# Fitting a minibinder to a Burkholderia transglycosylase

A tryptophan sits in a loop at the far end of the target's chain, flanked by an arginine and a tyrosine. It belongs to a site rich in aromatic rings and positive charges on a transglycosylase SLT domain-containing protein from Burkholderia.

The target sequence is: MPAGHYLSGKITMTESRNPRSAQHYPRPAPLQGWVAIDPAVVPPASQKALRDAIALEKQPATDYNDLLWIMAQQSSGVVNAQRPDSTARGLFQLLRAQYGLNPNGEKSFGIAVEEAQGGLRYIYGRYHSAYQARKFWERNRWY

The starting minibinder, built from two helices, is: MKFDYKIFNKLFDKILKEFQSKVKEIKEKYAGNPGKAIAELKKLRLEFEKRLDEEYDKYKASQ

All structures and outcomes here come from computation, and none from experiment. Each variant mutates the best binder so far, called the incumbent, and is compared with it.

## 1. F3M, L16I and F48Y

Do F3M, L16I and F48Y help or hurt predicted binding? They hurt badly.

In the starting binder, loop residue F3 rests on the target's A97, Q98 and L101. L16 in the first helix meets target F136 and W142, and F48 in the second grazes that tryptophan. The variant cannot be placed reliably on the target, and the blame cannot be divided among its mutations.

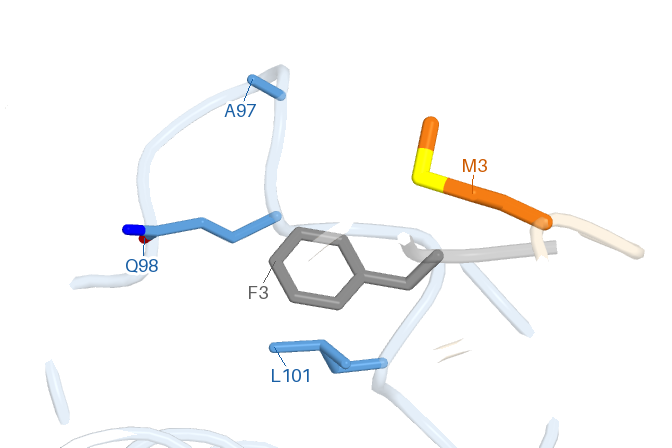
F3M near target A97, Q98 and L101, with the old side chain gray, the new one orange and target residues blue. Only one of the repeated predictions is pictured each time, with dashes for its possible hydrogen bonds; the description keeps to bonds found in a majority of the models.

## 2. D53K

Does D53K make the modelled binder less sticky? Yes, far less.

D53, on the binder's second helix, hydrogen-bonds to target T87 and the backbone of R96 and A97, and forms a salt bridge with R96. With lysine there, no convincing complex emerges. A longer, positive side chain probably both forfeits those bonds and repels the arginine.

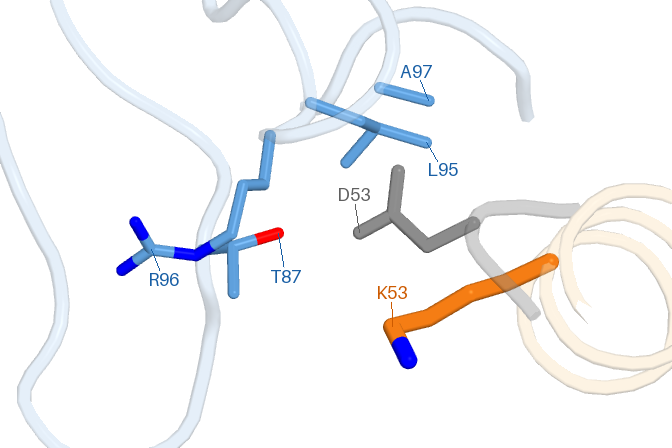
D53K beside target T87, L95, R96 and A97.

## 3. Y5W

Is the Y5W variant predicted to bind more tightly than the incumbent? Yes, more tightly, and it becomes the new incumbent.

The first-helix tyrosine lies against target L101, R121 and G125 and hydrogen-bonds to the R121 backbone. Tryptophan gives up that bond but spreads across L101, Y122, G125 and R126, a surface that plausibly suits its larger ring system.

The binder also shifts, bringing its V23 onto target W142, its L41 onto R141 and its K27 into a hydrogen bond with the R139 backbone. These gains may help offset losses that include binder D53's salt bridge.

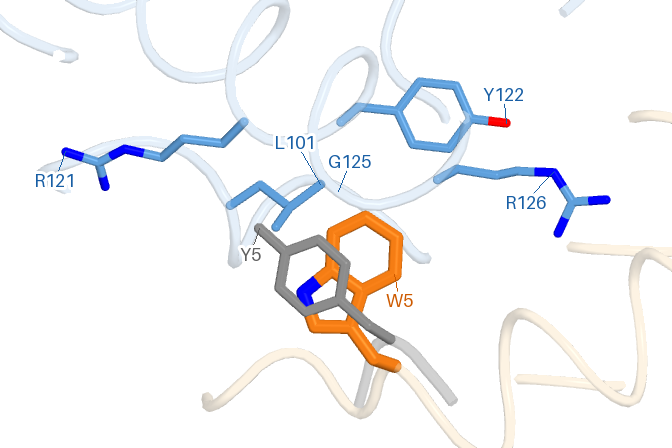
Y5W among target L101, R121, Y122, G125 and R126.

## 4. F12D

How does F12D affect the computed favourability of binding? It goes down.

The binder's F12 nestles against target R126, F136 and Y143. Aspartate trades that packing for a salt bridge with R126, and the binder moves, losing contacts with target R141 and W142. A charge pair seems a poor substitute for a ring in this partly aromatic patch.

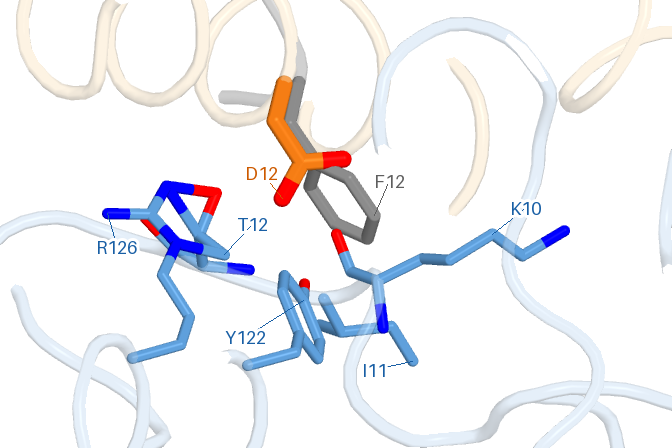
F12D, with the old binder overlaid on the new pose, near target K10, I11, T12, Y122 and R126.

## 5. F3Y, L52P and D53E

Are F3Y, L52P and D53E a predicted gain, loss or wash? A large loss.

Binder Y3 keeps target Q98 and L101 but loses A97, while P52 gives up a light touch on L95. E53 forms a salt bridge with target R96 but lacks aspartate's hydrogen bonds to the backbone, and the binder shifts. Those missing bonds and a proline inside the second helix are both plausible culprits, though neither is tested alone.

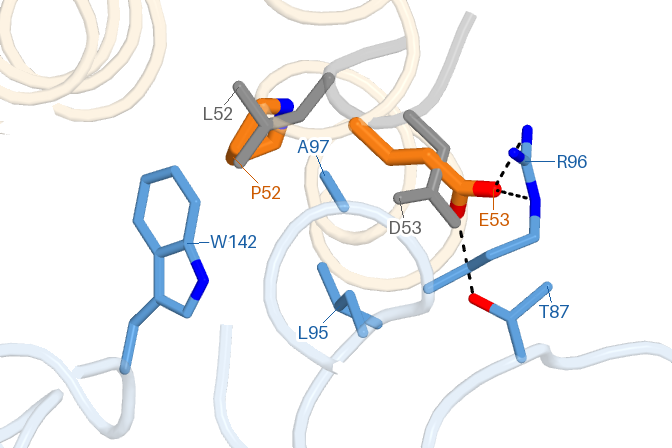
D53E and L52P with target T87, L95, R96, A97 and W142.

## 6. R45L

Does R45L help or hurt the modelled interaction? It hurts.

Binder R45 leans on target W142 but sits near the positive R83, so removing its charge looks attractive. Leucine keeps the tryptophan contact, yet the binder repositions, taking its F12 off target F136 and Y143 and its V23 off W142. The lost packing may outweigh any relief from repulsion.

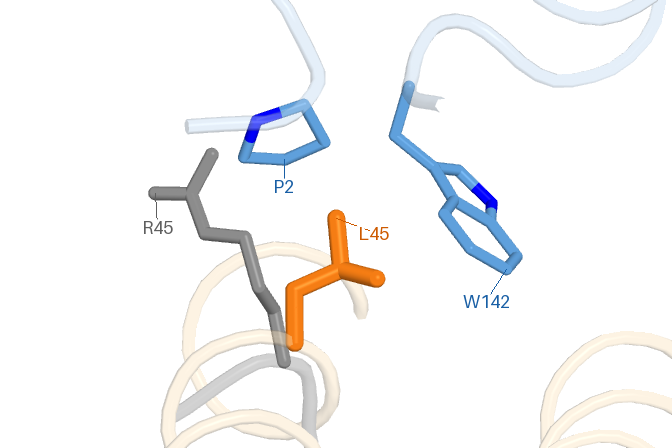
R45L near target P2 and W142, with the old binder overlaid on the new pose.

## 7. R45K, L46A and L52P

With R45K, L46A and L52P, is the binder expected to be less sticky? Yes, much less.

Binder K45 leaves target W142 and only brushes R141, while A46 loses leucine's faint contact with R83 and S86. P52 does rest on target L95, but the binder shifts and its F3, F8 and F12 each lose packing. Proline lacks the backbone hydrogen that a helix relies on, so it is again a suspect, without being isolated.

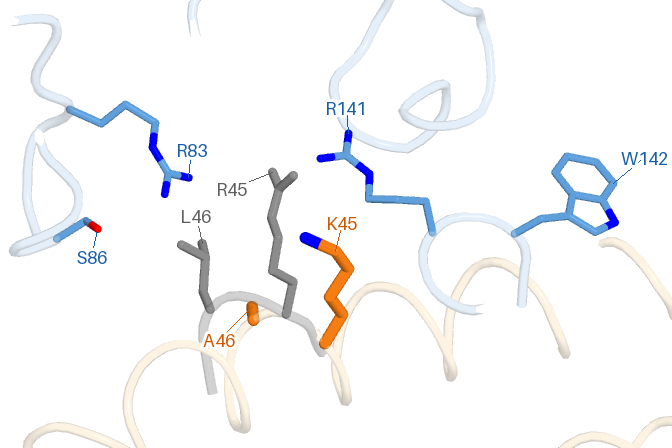
R45K and L46A beside target R83, S86, R141 and W142.

## 8. M1Q, F8Y and E49N

Do M1Q, F8Y and E49N tighten predicted binding? No, they loosen it.

Binder Q1 loses methionine's slight contact with target G100. Y8 keeps its ring against target A97, Q98 and Y122 and adds hydrogen bonds to Q98 and Y122. N49 stays on target L95 but loses glutamate's salt bridge with R83. The binder also shifts, shedding contacts with target R139, R141 and W142, so new hydrogen bonds need not mean a better interface overall.

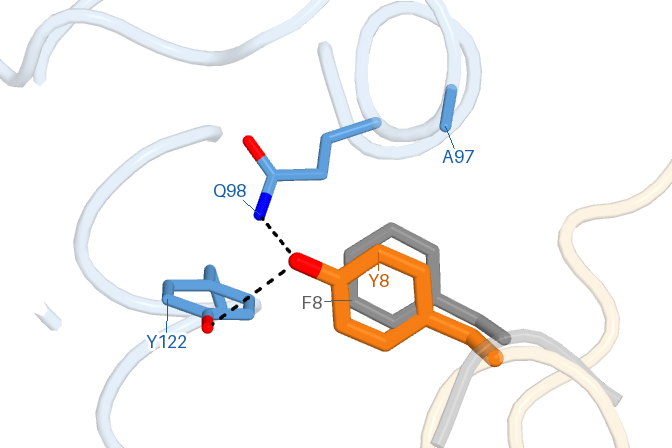
F8Y against target A97, Q98 and Y122.

## 9. F8T, L44M and D53T

What do F8T, L44M and D53T do to the computed favourability of binding? It falls steeply.

Binder T8 loses the ring's contacts with target A97, Q98 and Y122, and M44 lets go of W142. T53 merely skims target T87 and R96, without aspartate's hydrogen bonds. That echoes the other replacements of D53, although any of these mutations could contribute.

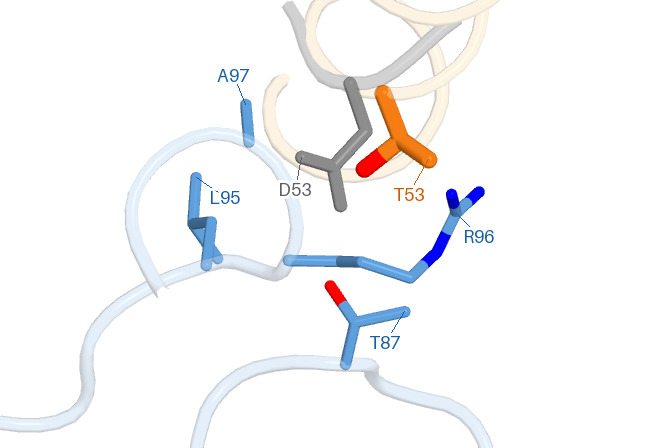
D53T beside target T87, L95, R96 and A97.

## 10. F3L

Is F3L a gain, a loss or a wash in the prediction? A wash, so the incumbent stays.

Leucine in this binder loop keeps the contact with target L101 while giving up A97 and Q98. The extra reach of phenylalanine apparently adds little, and a smaller hydrophobic side chain serves about as well.

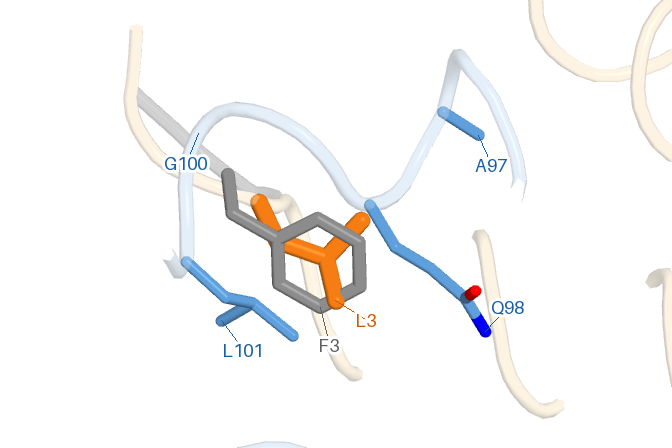
F3L near target A97, Q98, G100 and L101.

## 11. F8Y, E49G and L52N

Do F8Y, E49G and L52N help or hurt predicted affinity? They hurt.

Binder Y8 retains its packing and hydrogen-bonds to target Q98, and N52 settles closer against L95. G49 has no side chain to pair with target R83 and hardly reaches L95. Elsewhere, binder F12 loses target F136 and Y143. Glycine and asparagine are both poor helix formers and may unsettle the second helix, but their effects are not separated.

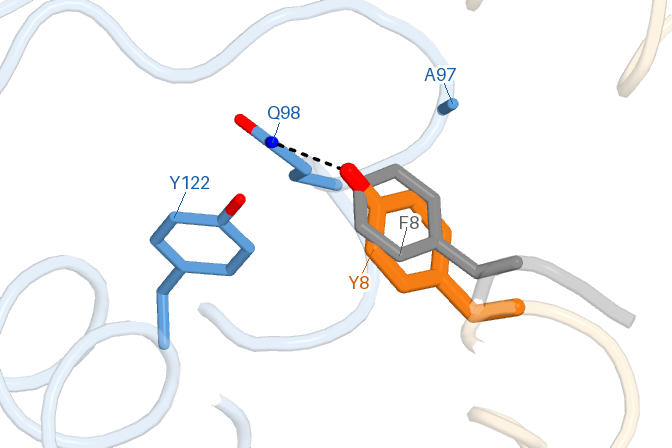
F8Y with target A97, Q98 and Y122.

## 12. A31V

Does A31V leave the modelled binder less sticky? No, it is about equally sticky.

Position 31 lies in the loop between the binder's helices, where neither alanine nor valine makes lasting contact with the target. The added bulk presumably has nothing to engage, and the mutation is not kept.

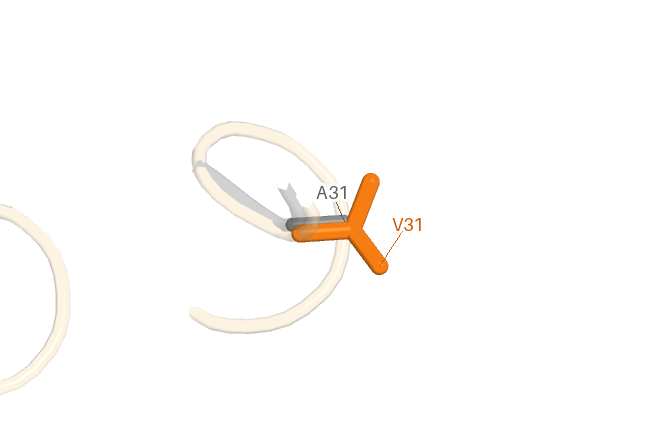
A31V, with the old binder overlaid on the new pose and no target residue close enough to draw.

## 13. F8S

Is the F8S variant expected to bind more tightly than the incumbent? No, about as tightly, and F8 stays.

Serine abandons the packing on target A97, Q98 and Y122 and hydrogen-bonds to R126. Around target W142, the binder's F12 and L16 gain contact as its V23 and L44 lose it. These exchanges may compensate for the missing ring, which seems less essential than its contacts suggest.

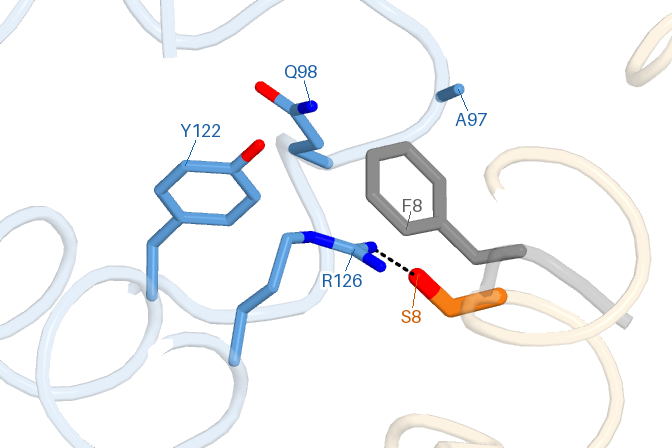
F8S among target A97, Q98, Y122 and R126.

## 14. L16Q, K42M and L44K

How does the predicted favourability of binding respond to L16Q, K42M and L44K? It goes up, and all three join Y5W in the incumbent.

Binder Q16 keeps leucine's contact with target F136 and adds hydrogen bonds to N140 and W142. Position 42 has no lasting target contact before or after, and K44 lies against W142 as leucine does. Binder F19 also comes onto that tryptophan.

Glutamine is the likeliest contributor, since its carbon stem can pack while its amide bonds to nearby polar groups. That remains an inference, because the mutations arrive together.

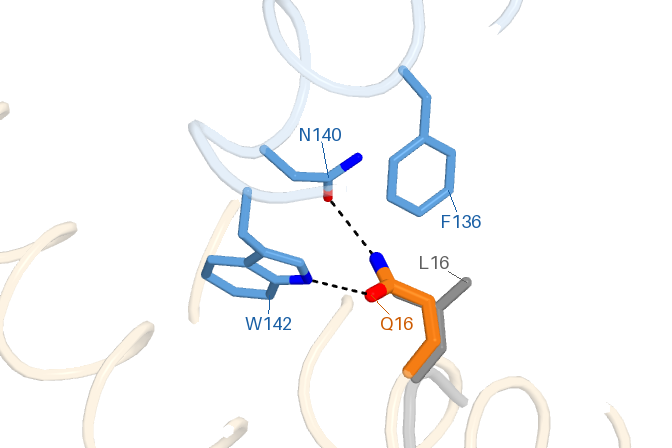
L16Q beside target F136, N140 and W142.

## 15. K27Y, I38N and E49Q

Do K27Y, I38N and E49Q add up to a computed gain, loss or wash? A wash, and none is kept.

Binder Y27 preserves lysine's bond to the target R139 backbone, adds another to the E138 backbone and rests against R139. N38 trades packing on target V35 and R141 for contact with W34 and a hydrogen bond to R141. Q49 holds on to target L95 but loses the links to R83 and S86. Gains and losses may cancel, or each may matter little.

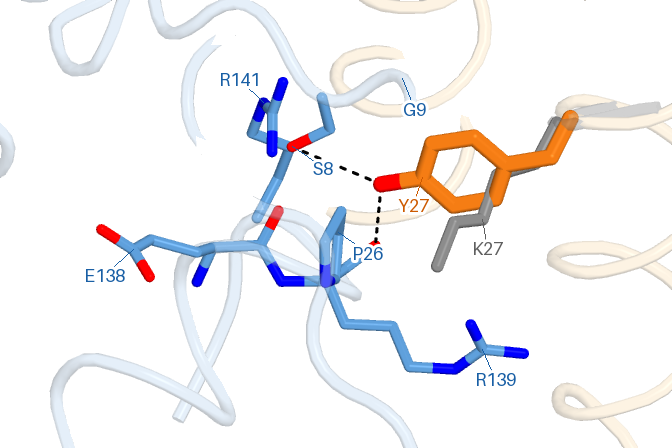
K27Y, with the old binder overlaid on the new pose, near target residues including E138, R139 and R141.

## 16. K27Y

Does K27Y alone help or hurt predicted binding? Neither, so lysine stays.

The tyrosine lies against target P28, L31, W34 and R139 and hydrogen-bonds to the backbone of E138 and R139, whereas lysine offers only the R139 bond. The contacts do not explain why this richer fit brings no benefit.

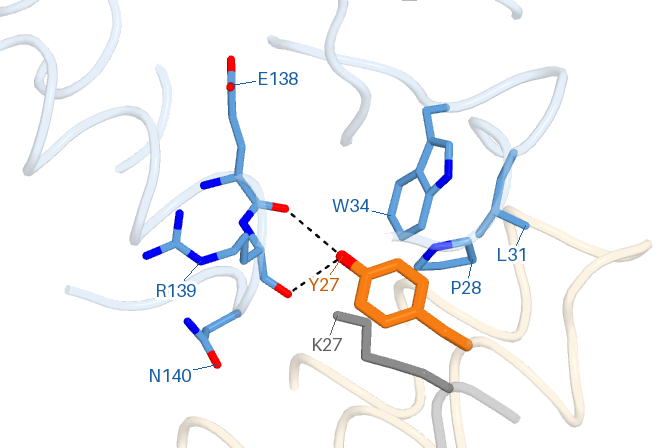
K27Y among target P28, L31, W34, E138, R139 and N140.

## 17. F8Y, K27Y and K44L

With F8Y, K27Y and K44L, does the modelled binder become less sticky? No, it is about as sticky, and the incumbent stands.

Binder Y8 adds hydrogen bonds to target Q98 and Y122, and Y27 adds packing on P30, L31 and R139 and a bond to the E138 backbone. The restored L44 meets target W142 just as lysine does. This suggests that lysine is not essential at position 44, although the tyrosines could mask a cost.

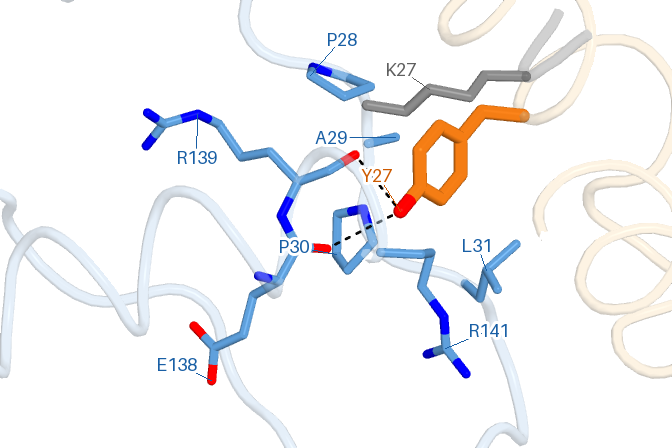
K27Y near target residues including P30, L31, E138 and R139.

## 18. F8Y, F19A and K27Y

Do F8Y, F19A and K27Y give tighter predicted binding than the incumbent has? No, it is about as tight, and they are not adopted.

The binder's tyrosines again add hydrogen bonds, Y8 to target Q98 and Y122 and Y27 to the E138 backbone. A19 still touches target W142 despite its small size, and binder Q16 packs there too, while W5 loses target R121. A large ring at position 19 appears dispensable, at least in this combination.

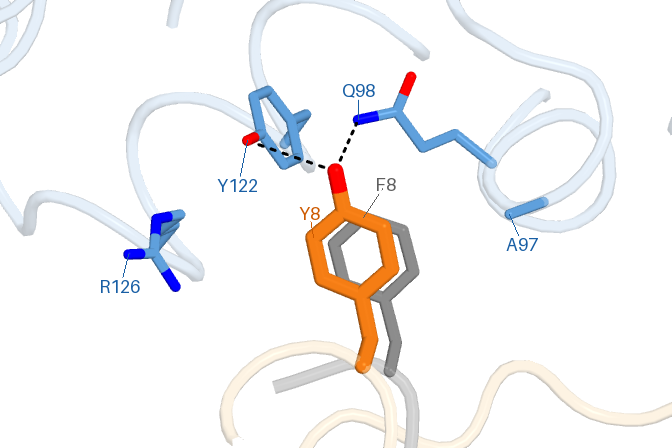
F8Y with target A97, Q98, Y122 and R126.

## The resulting design and what the target wants

The best design overall is variant 14, which carries Y5W, L16Q, K42M and L44K. It is predicted to bind better than the start, and its interface is modelled with confidence.

Its sequence is: MKFDWKIFNKLFDKIQKEFQSKVKEIKEKYAGNPGKAIAELMKKRLEFEKRLDEEYDKYKASQ

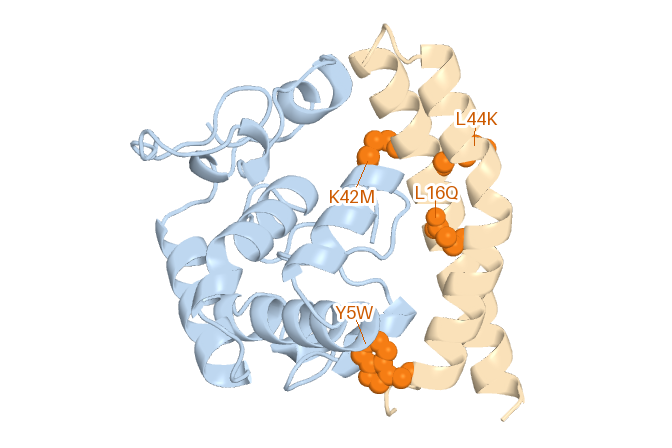
The whole final complex, with the target pale blue, the binder pale orange and side chains that differ from the start as orange spheres.

On the binder's first helix, the predictions favor tryptophan at position 5, covering target L101 and the helical surface from R121 to R126. They prefer phenylalanine to aspartate at position 12, against target R126, F136 and Y143. Glutamine appears to suit position 16, where it combines packing with hydrogen bonds, though its benefit is seen only alongside other mutations.

On the second helix, they favor aspartate at position 53, bonded to target T87 and the backbone of R96 and A97. Arginine does better than leucine at position 45, one of several binder side chains surrounding target W142. Position 49 accepts glutamate or, in one combination, glutamine, while variants with shorter residues there fare worse.

Binder positions 3, 8, 19, 27, 31 and 44 tolerate some change, and extra contacts at 8 or 27 bring no predicted gain. The predictions argue against replacing D53, especially with a positive residue, and, less directly, against putting proline or glycine in the second helix.